Reading a Nanobody Interface on a Carrier Domain

The most distinctive residue of this site is a serine, the one that in carrier domains typically holds the phosphopantetheine arm. The target is a carrier domain-containing protein from Chloroflexota, and the binder is a nanobody whose three CDR loops cover that serine and its surroundings. Both chains are numbered sequentially from their first residue, not by an antibody scheme.

Target sequence: MDRTKELTNFVESELAKGRKSNIKPDDDLLSEGIIDSLGILQLVSFIEEKFNIQVDDEDVVLENFQSIASLNNFLSAK
Starting nanobody, the first baseline: QVQLVESGGALVQPGGSLRLSCAASGFTGIILEMRWYRQAPGKEREWVAGMDLIRGTTSYEDSVKGRFTISRDDARNTVYLQMNSLKPEDTAVYYCNVRILREYWGQGTQVTVSS

Predicted structure:
């Protein structure tokens, strides 16, 4: 299941709030400052509510959260 | 196994300084925040300072602003609390708190400010 558009829309509208638009799937969300620790918590809440997928502490790693593409791949494996 | 180890608590005179350490180990996920709390005898545990480990931004409770500084050593996954101009009312057990999605607590380190 491809959730790229939904994830991108949420990050742009709710986390970046217009500070960054046209976020690409491979853009580095963490090192470029697009999201912070609160942003990760809000993103997890969105994922759990919207997609009914549980995210655990062990899932919160760079491989999964560094970009929209990484996050989409992680969610597809769930 | 997950561990939080606080160290650096001691007895110091008013006006003195201490540096507390909180070392986190055994965590698989990215630690999002590290925080310091304290609990004085007969009082509730209160938040003192925090750091967002993604951005490195810091925040402080009003009574410690300008006296306490939180900092980190990324290589060692360790956070410090530099405490300057210590007062008797700073006497407390200081606790490290770490957050991924869940919160984790250390056992605490005693700071006593007394003549």
């Amino acid at each position: 299941m491809d959730r790229t558009k939904e994830l991108t829309n949420f990050v742009e509208s709710e986390l970046a709030k217009g500070r960054k638009s046209n976020i690409k799937p491979d853009d580095d969300l963490l090192s470029e400052g697009i999201i912070d620790s609160l942003g990760i918590l809000q993103l997890v809440s969105f994922i759990e509510e919207k997609f009914n997928i549980q995210v655990d502490d062990e899932d919160v790693v760079l491989e999964n959260f560094q970009s929209i593409a990484s996050l989409n791949n992680f969610l597809s494996a769930k | 196994q997950v561990q939080l180890v606080e160290s650096g608590g001691a007895l110091v005179q008013p006006g003195g300084s201490l540096r507390l350490s909180c070392a986190a180990s055994g965590f698989t996920g990215i630690i999002l925040e590290m925080r310091w709390y304290r609990q004085a005898p007969g009082k509730e545990r209160e938040w003192v300072a925090g750091m967002d480990l993604i951005r490195g931004t810091t925040s402080y409770e009003d009574s410690v602003k300008g006296r306490f500084t939180i900092s980190r050593d990324d290589a060692r996954n360790t956070v410090y609390l530099q405490m300057n101009s210590l007062k008797p009312e700073d006497t407390a057990v200081y606790y490290c708190n770490v957050r991924i999605l869940r919160e984790y607590w250390g056992q605490g380190t005693q700071v006593t400010v007394s003549s």

The serine is S37. Near it on the target lie two kinds of surface: nonpolar side chains (I40, L41, V44, V60, V61, L62) and acidic ones (D36, D56, D57, E58). In the starting model, CDR1 and CDR3 of the binder met much of the nonpolar surface, while CDR2 sat over D36 and S37. Structures and binding outcomes alike were computed from predicted interfaces; nothing here has been measured. Each variant below is compared with the baseline, the best design so far.

1. The first variant carried two CDR1 swaps, G29R/L32I. In the baseline, G29 made only marginal contact with the target's D57, V60 and V61, while L32 lay against S37, I40 and L41. All told, the G29R/L32I variant was predicted to bind the target about as well as before, and the baseline stayed. R29 now rested on D57 and E58, I32 kept all three of its predecessor's contacts, and the binder's R55 gained a salt bridge with D36. Leucine and isoleucine are similar in size and polarity, which may be why position 32 changed so little.

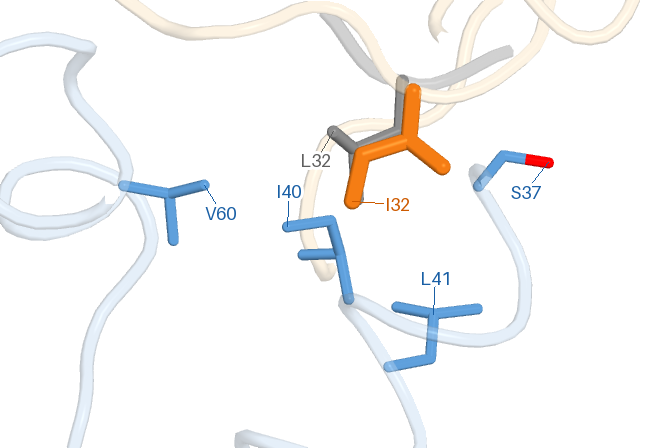
L32I in close-up, with the old side chain gray, the new one orange and the target's S37, I40, L41 and V60 blue. Here and below, any dashes link polar atoms that lie close in one sampled model; a bond that most other predictions lack is treated as absent in the text.

2. The next variant, I100L/Y104V, changed two CDR3 residues. I100 had packed against D57 and V60 of the target, and Y104 had hydrogen-bonded to D57. In the I100L/Y104V variant, the binder's hold on the target was predicted to be far weaker, so neither swap was kept. The model did not place the new side chains clearly enough for their contacts to be read. One likely factor is that valine, unlike tyrosine, has no polar group to hydrogen-bond with D57, but the pair does not show which swap mattered more.

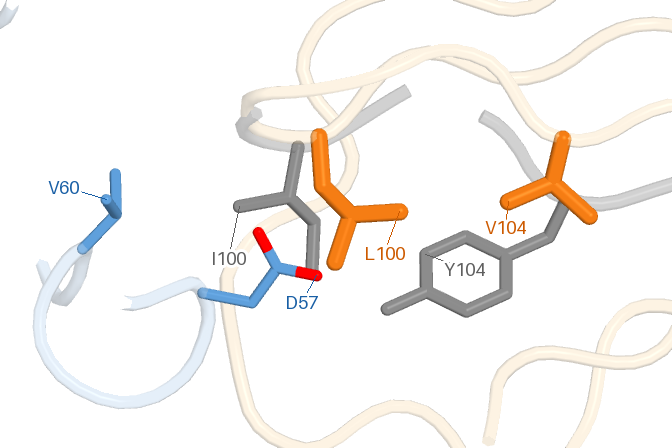
I100L and Y104V in close-up, with the target's D57 and V60.

3. I30R/R102Y joined a CDR1 swap to a CDR3 swap. I30 had paired backbone to backbone with V60 and packed on V60, V61 and L62; R102 had formed a salt bridge with D57, packed on it, and hydrogen-bonded to it through its backbone. The computed verdict on I30R/R102Y was reduced binding, and the baseline stood. R30 kept the backbone pairing but lost the nonpolar packing. Y102 kept everything except the salt bridge, while the binder's L32 and Y104 gained packing on V60 and D57. A charged side chain probably suits the nonpolar surface at V60 to L62 poorly, though the lost salt bridge may have contributed.

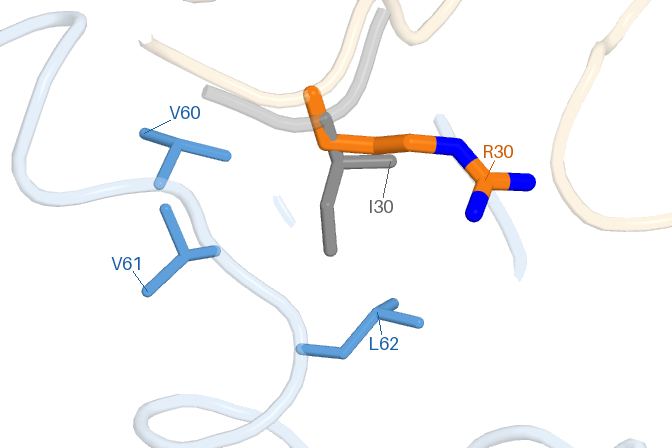
I30R in close-up, with the target's V60, V61 and L62.

4. G29F/I30F placed two aromatic residues side by side in CDR1. The baseline's G29 was only marginally in contact, and I30 had the backbone pairing and nonpolar packing already described. The binder was altered by G29F/I30F, and its predicted grip on the target was thereby greatly loosened; the baseline was retained. F29 found no lasting contact. F30 packed on the target's L30, V60, V61 and L62 but lost the backbone pairing with V60, and D52 in CDR2 lost its packing on S37 and its hydrogen bond to that residue's backbone. Two bulky rings together may have been too large for this part of the loop.

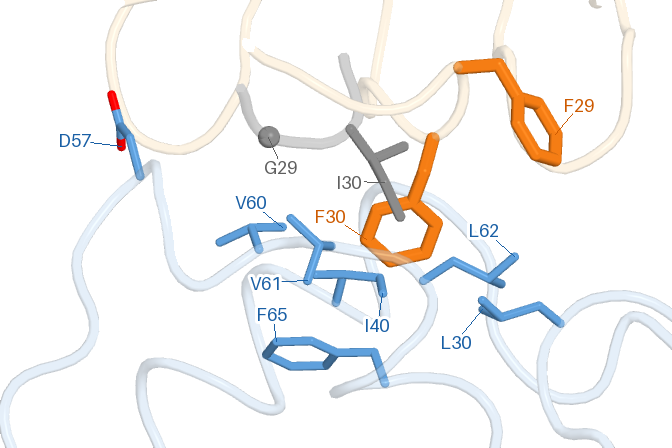
G29F and I30F in close-up, with the target's L30, I40, D57, V60, V61, L62 and F65.

5. I30M/I100V exchanged one nonpolar residue for another in both CDR1 and CDR3. I30 packed on V60, V61 and L62 and paired with the backbone of V60; I100 packed on D57 and V60. All told, the I30M/I100V variant was predicted to bind the target more strongly, and both swaps entered the baseline. M30 kept every contact of I30 and added the target's L30, while V100 kept both contacts of I100. Methionine's longer, flexible side chain may explain the added contact, but the two swaps' shares in the gain cannot be separated.

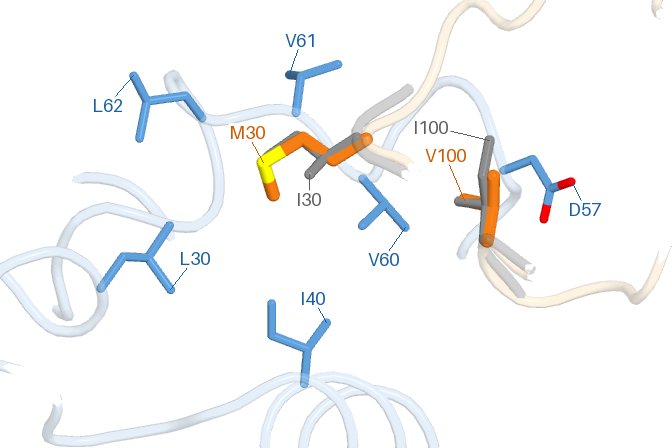
I30M and I100V in close-up, with the target's L30, I40, D57, V60, V61 and L62.

6. M30F was a single swap at the same CDR1 position. M30 packed on the target's L30, V60, V61 and L62 and paired with the backbone of V60. In the M30F variant, the binder's hold on the target was predicted to be weaker, and M30 remained. F30 kept all of those contacts; the only listed loss was R102's packing on D57, in CDR3. The contacts at position 30 therefore do not explain the result, although a rigid ring may fit less easily than methionine's flexible chain.

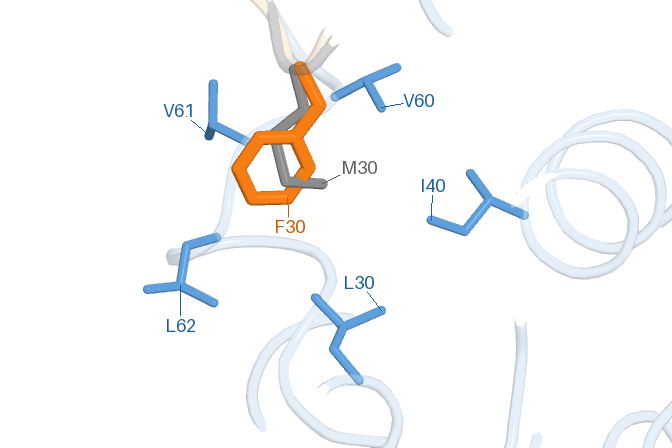
M30F in close-up, with the target's L30, I40, V60, V61 and L62.

7. L101Y/Y104D made two changes in CDR3. L101 packed on V44, V55, D56, D57 and V60 and hydrogen-bonded to D57 through its backbone; Y104 hydrogen-bonded to D57. The computed verdict on L101Y/Y104D was greatly reduced binding, and the baseline was left as it was. Neither new side chain was positioned clearly enough to describe its contacts. An aspartate at 104 would probably be repelled by the like charge of D57, but the share of each swap stayed open.

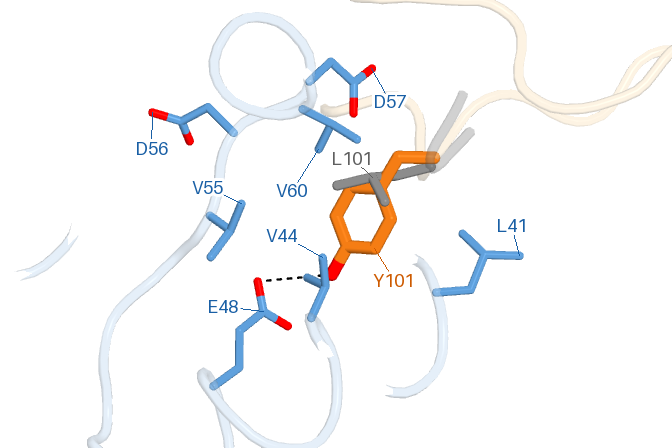
L101Y in close-up, with the target's L41, V44, E48, V55, D56, D57 and V60.

8. I54L/R55N moved to CDR2. I54 packed on D36, S37 and I40; R55 packed on D36 and its side chain hydrogen-bonded to the backbone of G33, though it also lay near the like-charged R19 of the target. The binder was altered by I54L/R55N, but its predicted grip on the target was kept much as it was, and the baseline did not change. L54 reproduced the contacts of I54, whereas N55 was only marginally in contact with D36. Relief from the positive charge of R19 may have offset what R55 gave up.

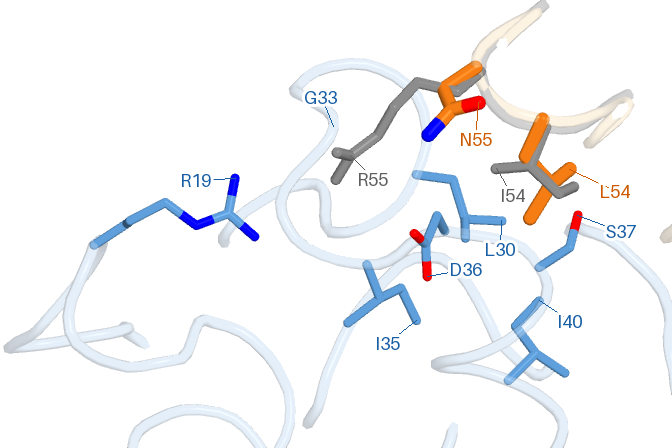
I54L and R55N in close-up, with the target's R19, L30, G33, I35, D36, S37 and I40.

9. T28V/G29N altered the start of CDR1. T28 packed on E58, and G29 was marginally in contact with D57, E58, V60 and V61. All told, the T28V/G29N variant was predicted to bind the target more weakly, and neither swap was carried forward. V28 lost E58 and only grazed V61, while the side chain of N29 gained a hydrogen bond to the backbone of D57. That new bond brought no predicted benefit overall, and the contacts do not clearly show why.

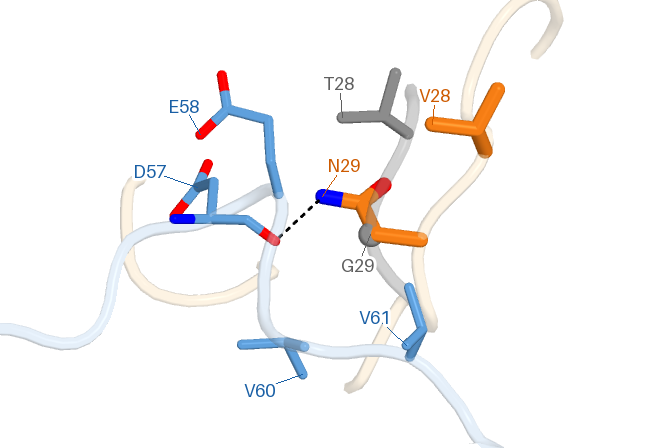
T28V and G29N in close-up, with the target's D57, E58, V60 and V61.

10. M30I/R102Y restored the original isoleucine in CDR1 and put tyrosine into CDR3. M30 packed on the target's L30, V60, V61 and L62 and paired with the backbone of V60; R102 packed on D57 and hydrogen-bonded to it through its backbone. In the M30I/R102Y variant, the binder's hold on the target was predicted to be weaker, so the baseline stood. I30 kept the pairing and its contacts with V60 and V61 but lost the target's L30 and L62. Y102 kept both interactions of R102. The shorter reach of isoleucine may account for part of the loss, but the pair does not isolate it.

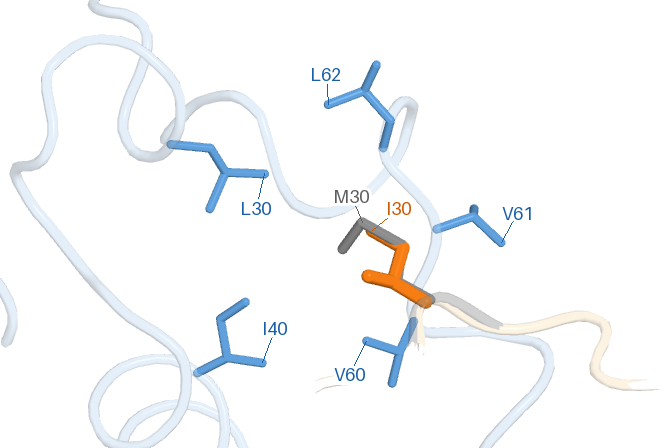
M30I in close-up, with the target's L30, I40, V60, V61 and L62.

11. L32M/R55L combined CDR1 and CDR2. L32 packed on I40 and L41; R55 packed on D36 and hydrogen-bonded through its side chain to the backbone of G33. The computed verdict on L32M/R55L was reduced binding, and both original residues stayed. M32 packed on S37, I40 and V60 but not L41, and L55 packed on G33 and D36. R99 in CDR3 gained a side-chain hydrogen bond to the backbone of S37. A nonpolar leucine beside the acidic D36 is a plausible weakness, though the change at 32 may also have mattered.

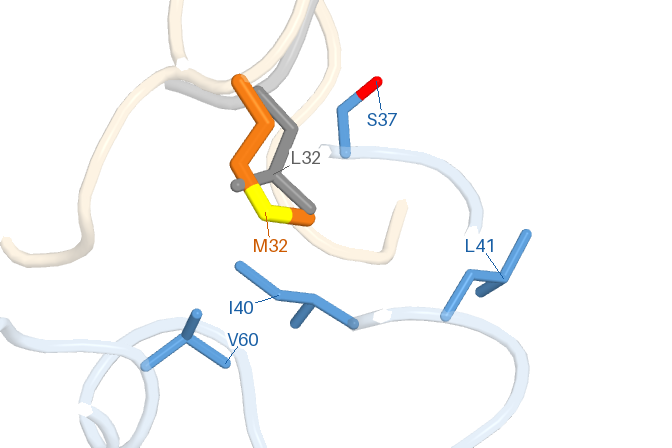
L32M in close-up, with the target's S37, I40, L41 and V60.

12. E33L was a single CDR1 swap. E33 made only marginal contact with S37. The binder was altered by E33L, and its predicted grip on the target was thereby tightened; L33 joined M30 and V100 in the baseline. L33 packed on S37, L32 gained packing on V60, and I54 gained a backbone hydrogen bond to S37. A nonpolar side chain probably suits this largely nonpolar stretch of helix better than a charged one.

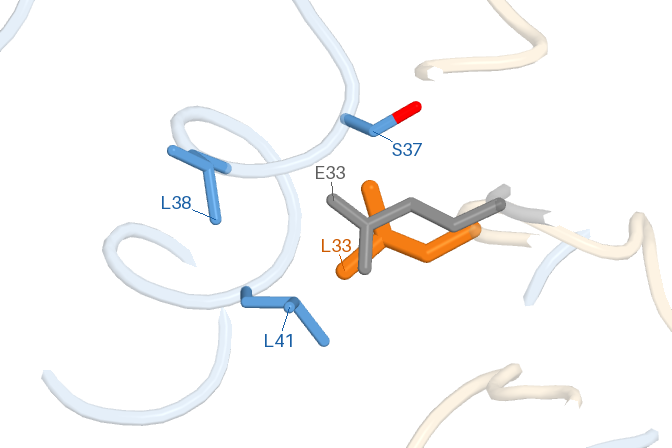
E33L in close-up, with the target's S37, L38 and L41.

13. L33V/R99Y changed CDR1 and CDR3 together. L33 packed on S37, and R99 packed on L41. All told, the L33V/R99Y variant was predicted to bind the target far more weakly, and the baseline held. V33 was only marginally in contact with S37, while Y99 still packed on L41. Elsewhere, L32 lost its packing on S37, I54 its backbone hydrogen bond to S37, and V100 its packing on V60. Valine's smaller side chain may explain the lost contact at 33, but the contribution of R99Y is unresolved.

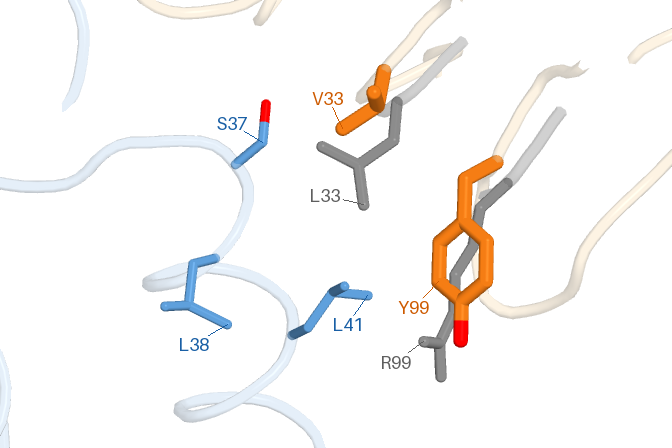
L33V and R99Y in close-up, with the target's S37, L38 and L41.

14. L101Y now appeared by itself in CDR3. L101 packed on V44, V55, D56 and V60 and hydrogen-bonded to D57 through its backbone. In the L101Y variant, the binder's hold on the target was predicted to be far weaker, and L101 was kept. Y101 retained the backbone bond and V44 but lost V55, D56 and V60, turning instead to E48, which it packed against and hydrogen-bonded. Tyrosine is probably too large and polar to replace leucine among these mostly nonpolar neighbors.

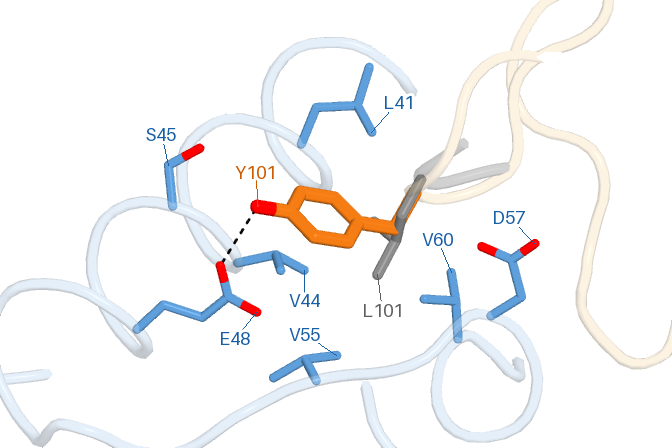
L101Y in close-up, with the target's L41, V44, S45, E48, V55, D57 and V60.

15. M30I/D52H paired CDR1 with CDR2. M30 packed on V60, V61 and L62 and paired with the backbone of V60. D52 packed on S37 and hydrogen-bonded to both its side chain and its backbone, despite lying near the like-charged D36. The computed verdict on M30I/D52H was reduced binding, and the baseline was unchanged. I30 kept all the contacts of M30. H52 packed on S37 and L38 without the hydrogen bonds; L53 gained a backbone bond to S37, and L33 lost its packing there. The bulk of histidine may have crowded this spot, though the pair leaves that uncertain.

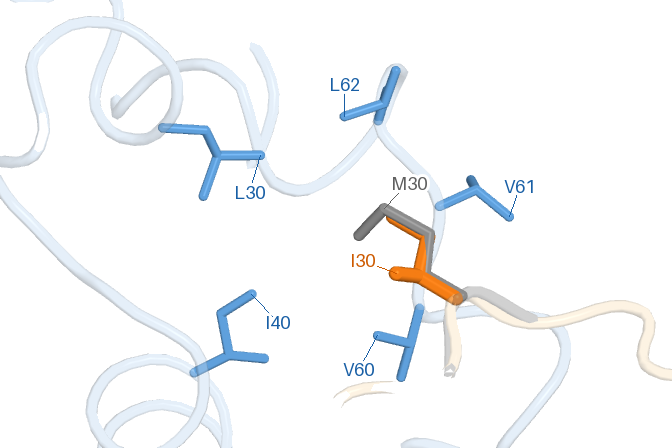
M30I in close-up, with the target's L30, I40, V60, V61 and L62.

16. T57G was a single swap in CDR2, at a residue with no lasting contact with the target. The binder was altered by T57G, but its predicted grip on the target was kept about as it was, and T57 stayed. G57 made no lasting contact either. M30 gained packing on the target's L30, while T28 lost E58, L32 lost V60, and I54 lost its backbone bond to S37. The position's distance from the target probably explains the small effect.

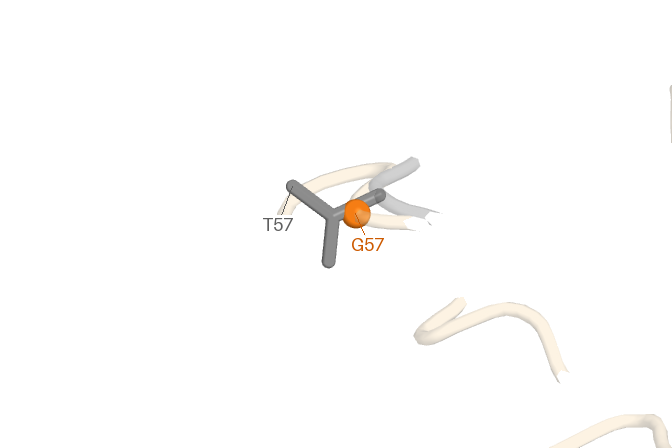
T57G in close-up; no target residue is near enough to be drawn.

17. T28K/L32Y changed two CDR1 residues. T28 packed on E58; L32 packed on S37, I40, L41 and V60 and hydrogen-bonded to S37 through its backbone. All told, the T28K/L32Y variant was predicted to bind the target far more weakly, and the baseline remained. K28 still packed on E58, but Y32 lost V60 and the backbone bond. M30 also lost V61, I54 its backbone bond to S37, and R102 its packing on D57. Tyrosine's size and polarity probably suit leucine's place poorly, although the pair does not prove it.

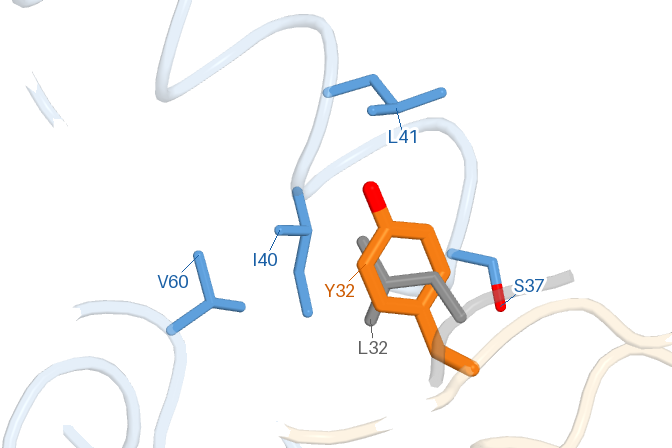
L32Y in close-up, with the target's S37, I40, L41 and V60.

18. D52G/R55T trimmed two CDR2 side chains. D52 packed on S37 and hydrogen-bonded to its side chain and backbone; R55 packed on D36 and hydrogen-bonded through its side chain to the backbone of G33. In the D52G/R55T variant, the binder's hold on the target was predicted to be about the same, so the baseline stayed. G52 only grazed S37, T55 kept D36 but not the bond to G33, and L53 gained a backbone bond to S37. Removing the like charge of D52 from beside D36 may have offset the lost bonds.

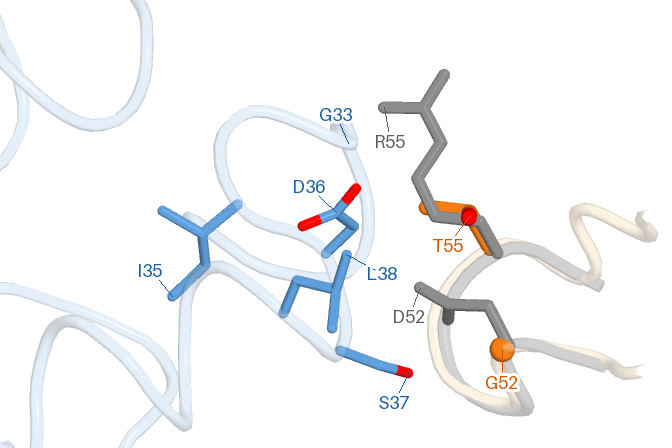
D52G and R55T in close-up, with the target's G33, I35, D36, S37 and L38.

The best design overall was therefore the baseline carrying I30M, I100V and E33L, predicted to bind far more strongly than the starting nanobody.

Final nanobody: QVQLVESGGALVQPGGSLRLSCAASGFTGMILLMRWYRQAPGKEREWVAGMDLIRGTTSYEDSVKGRFTISRDDARNTVYLQMNSLKPEDTAVYYCNVRVLREYWGQGTQVTVSS

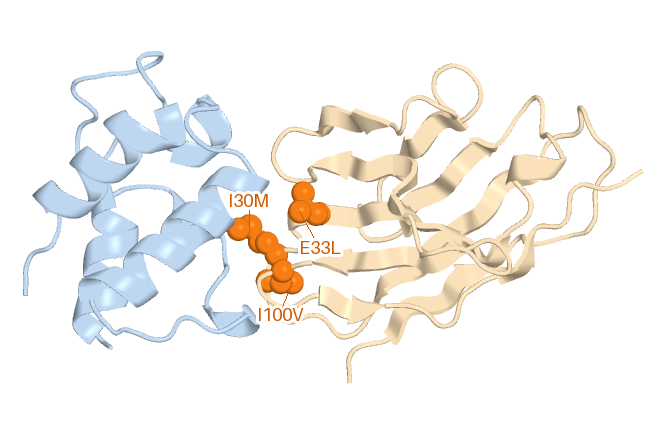
The whole final complex, with the target pale blue, the binder pale orange, and the side chains that differ from the start shown as orange spheres.

What this target wants from a binder, as far as the predictions show, is a well-fitted nonpolar core with polar contacts around it. The clearest position is 101, where they favor leucine against V44, V55 and V60; tyrosine alone was costly. At 33, leucine beside S37 was favored over glutamate, while valine fared badly only alongside R99Y. At 30, methionine was favored over phenylalanine in a direct comparison. Isoleucine and arginine there also belonged to weaker variants, but always with a second swap. Position 32 appears to want leucine or isoleucine; methionine and tyrosine appeared only in weaker pairs. At 100, valine and isoleucine both kept contact with D57 and V60, and the doubt over leucine remains.

Around this core, the predictions favor keeping Y104 and R102 near D57, though every test of them came with another swap. CDR2 looked more forgiving: glycine at 52 and asparagine or threonine at 55 were tolerated in pairs, whereas histidine at 52 and leucine at 55 occurred in weaker ones. Position 57 seemed free to vary. The things to avoid are charge against the V60 to L62 surface, large aromatics in place of the core leucines, and new negative charge near D57. The last of these rests on chemistry more than on an isolated test. A new contact is also no guarantee of tighter predicted binding, as N29 and Y101 both showed.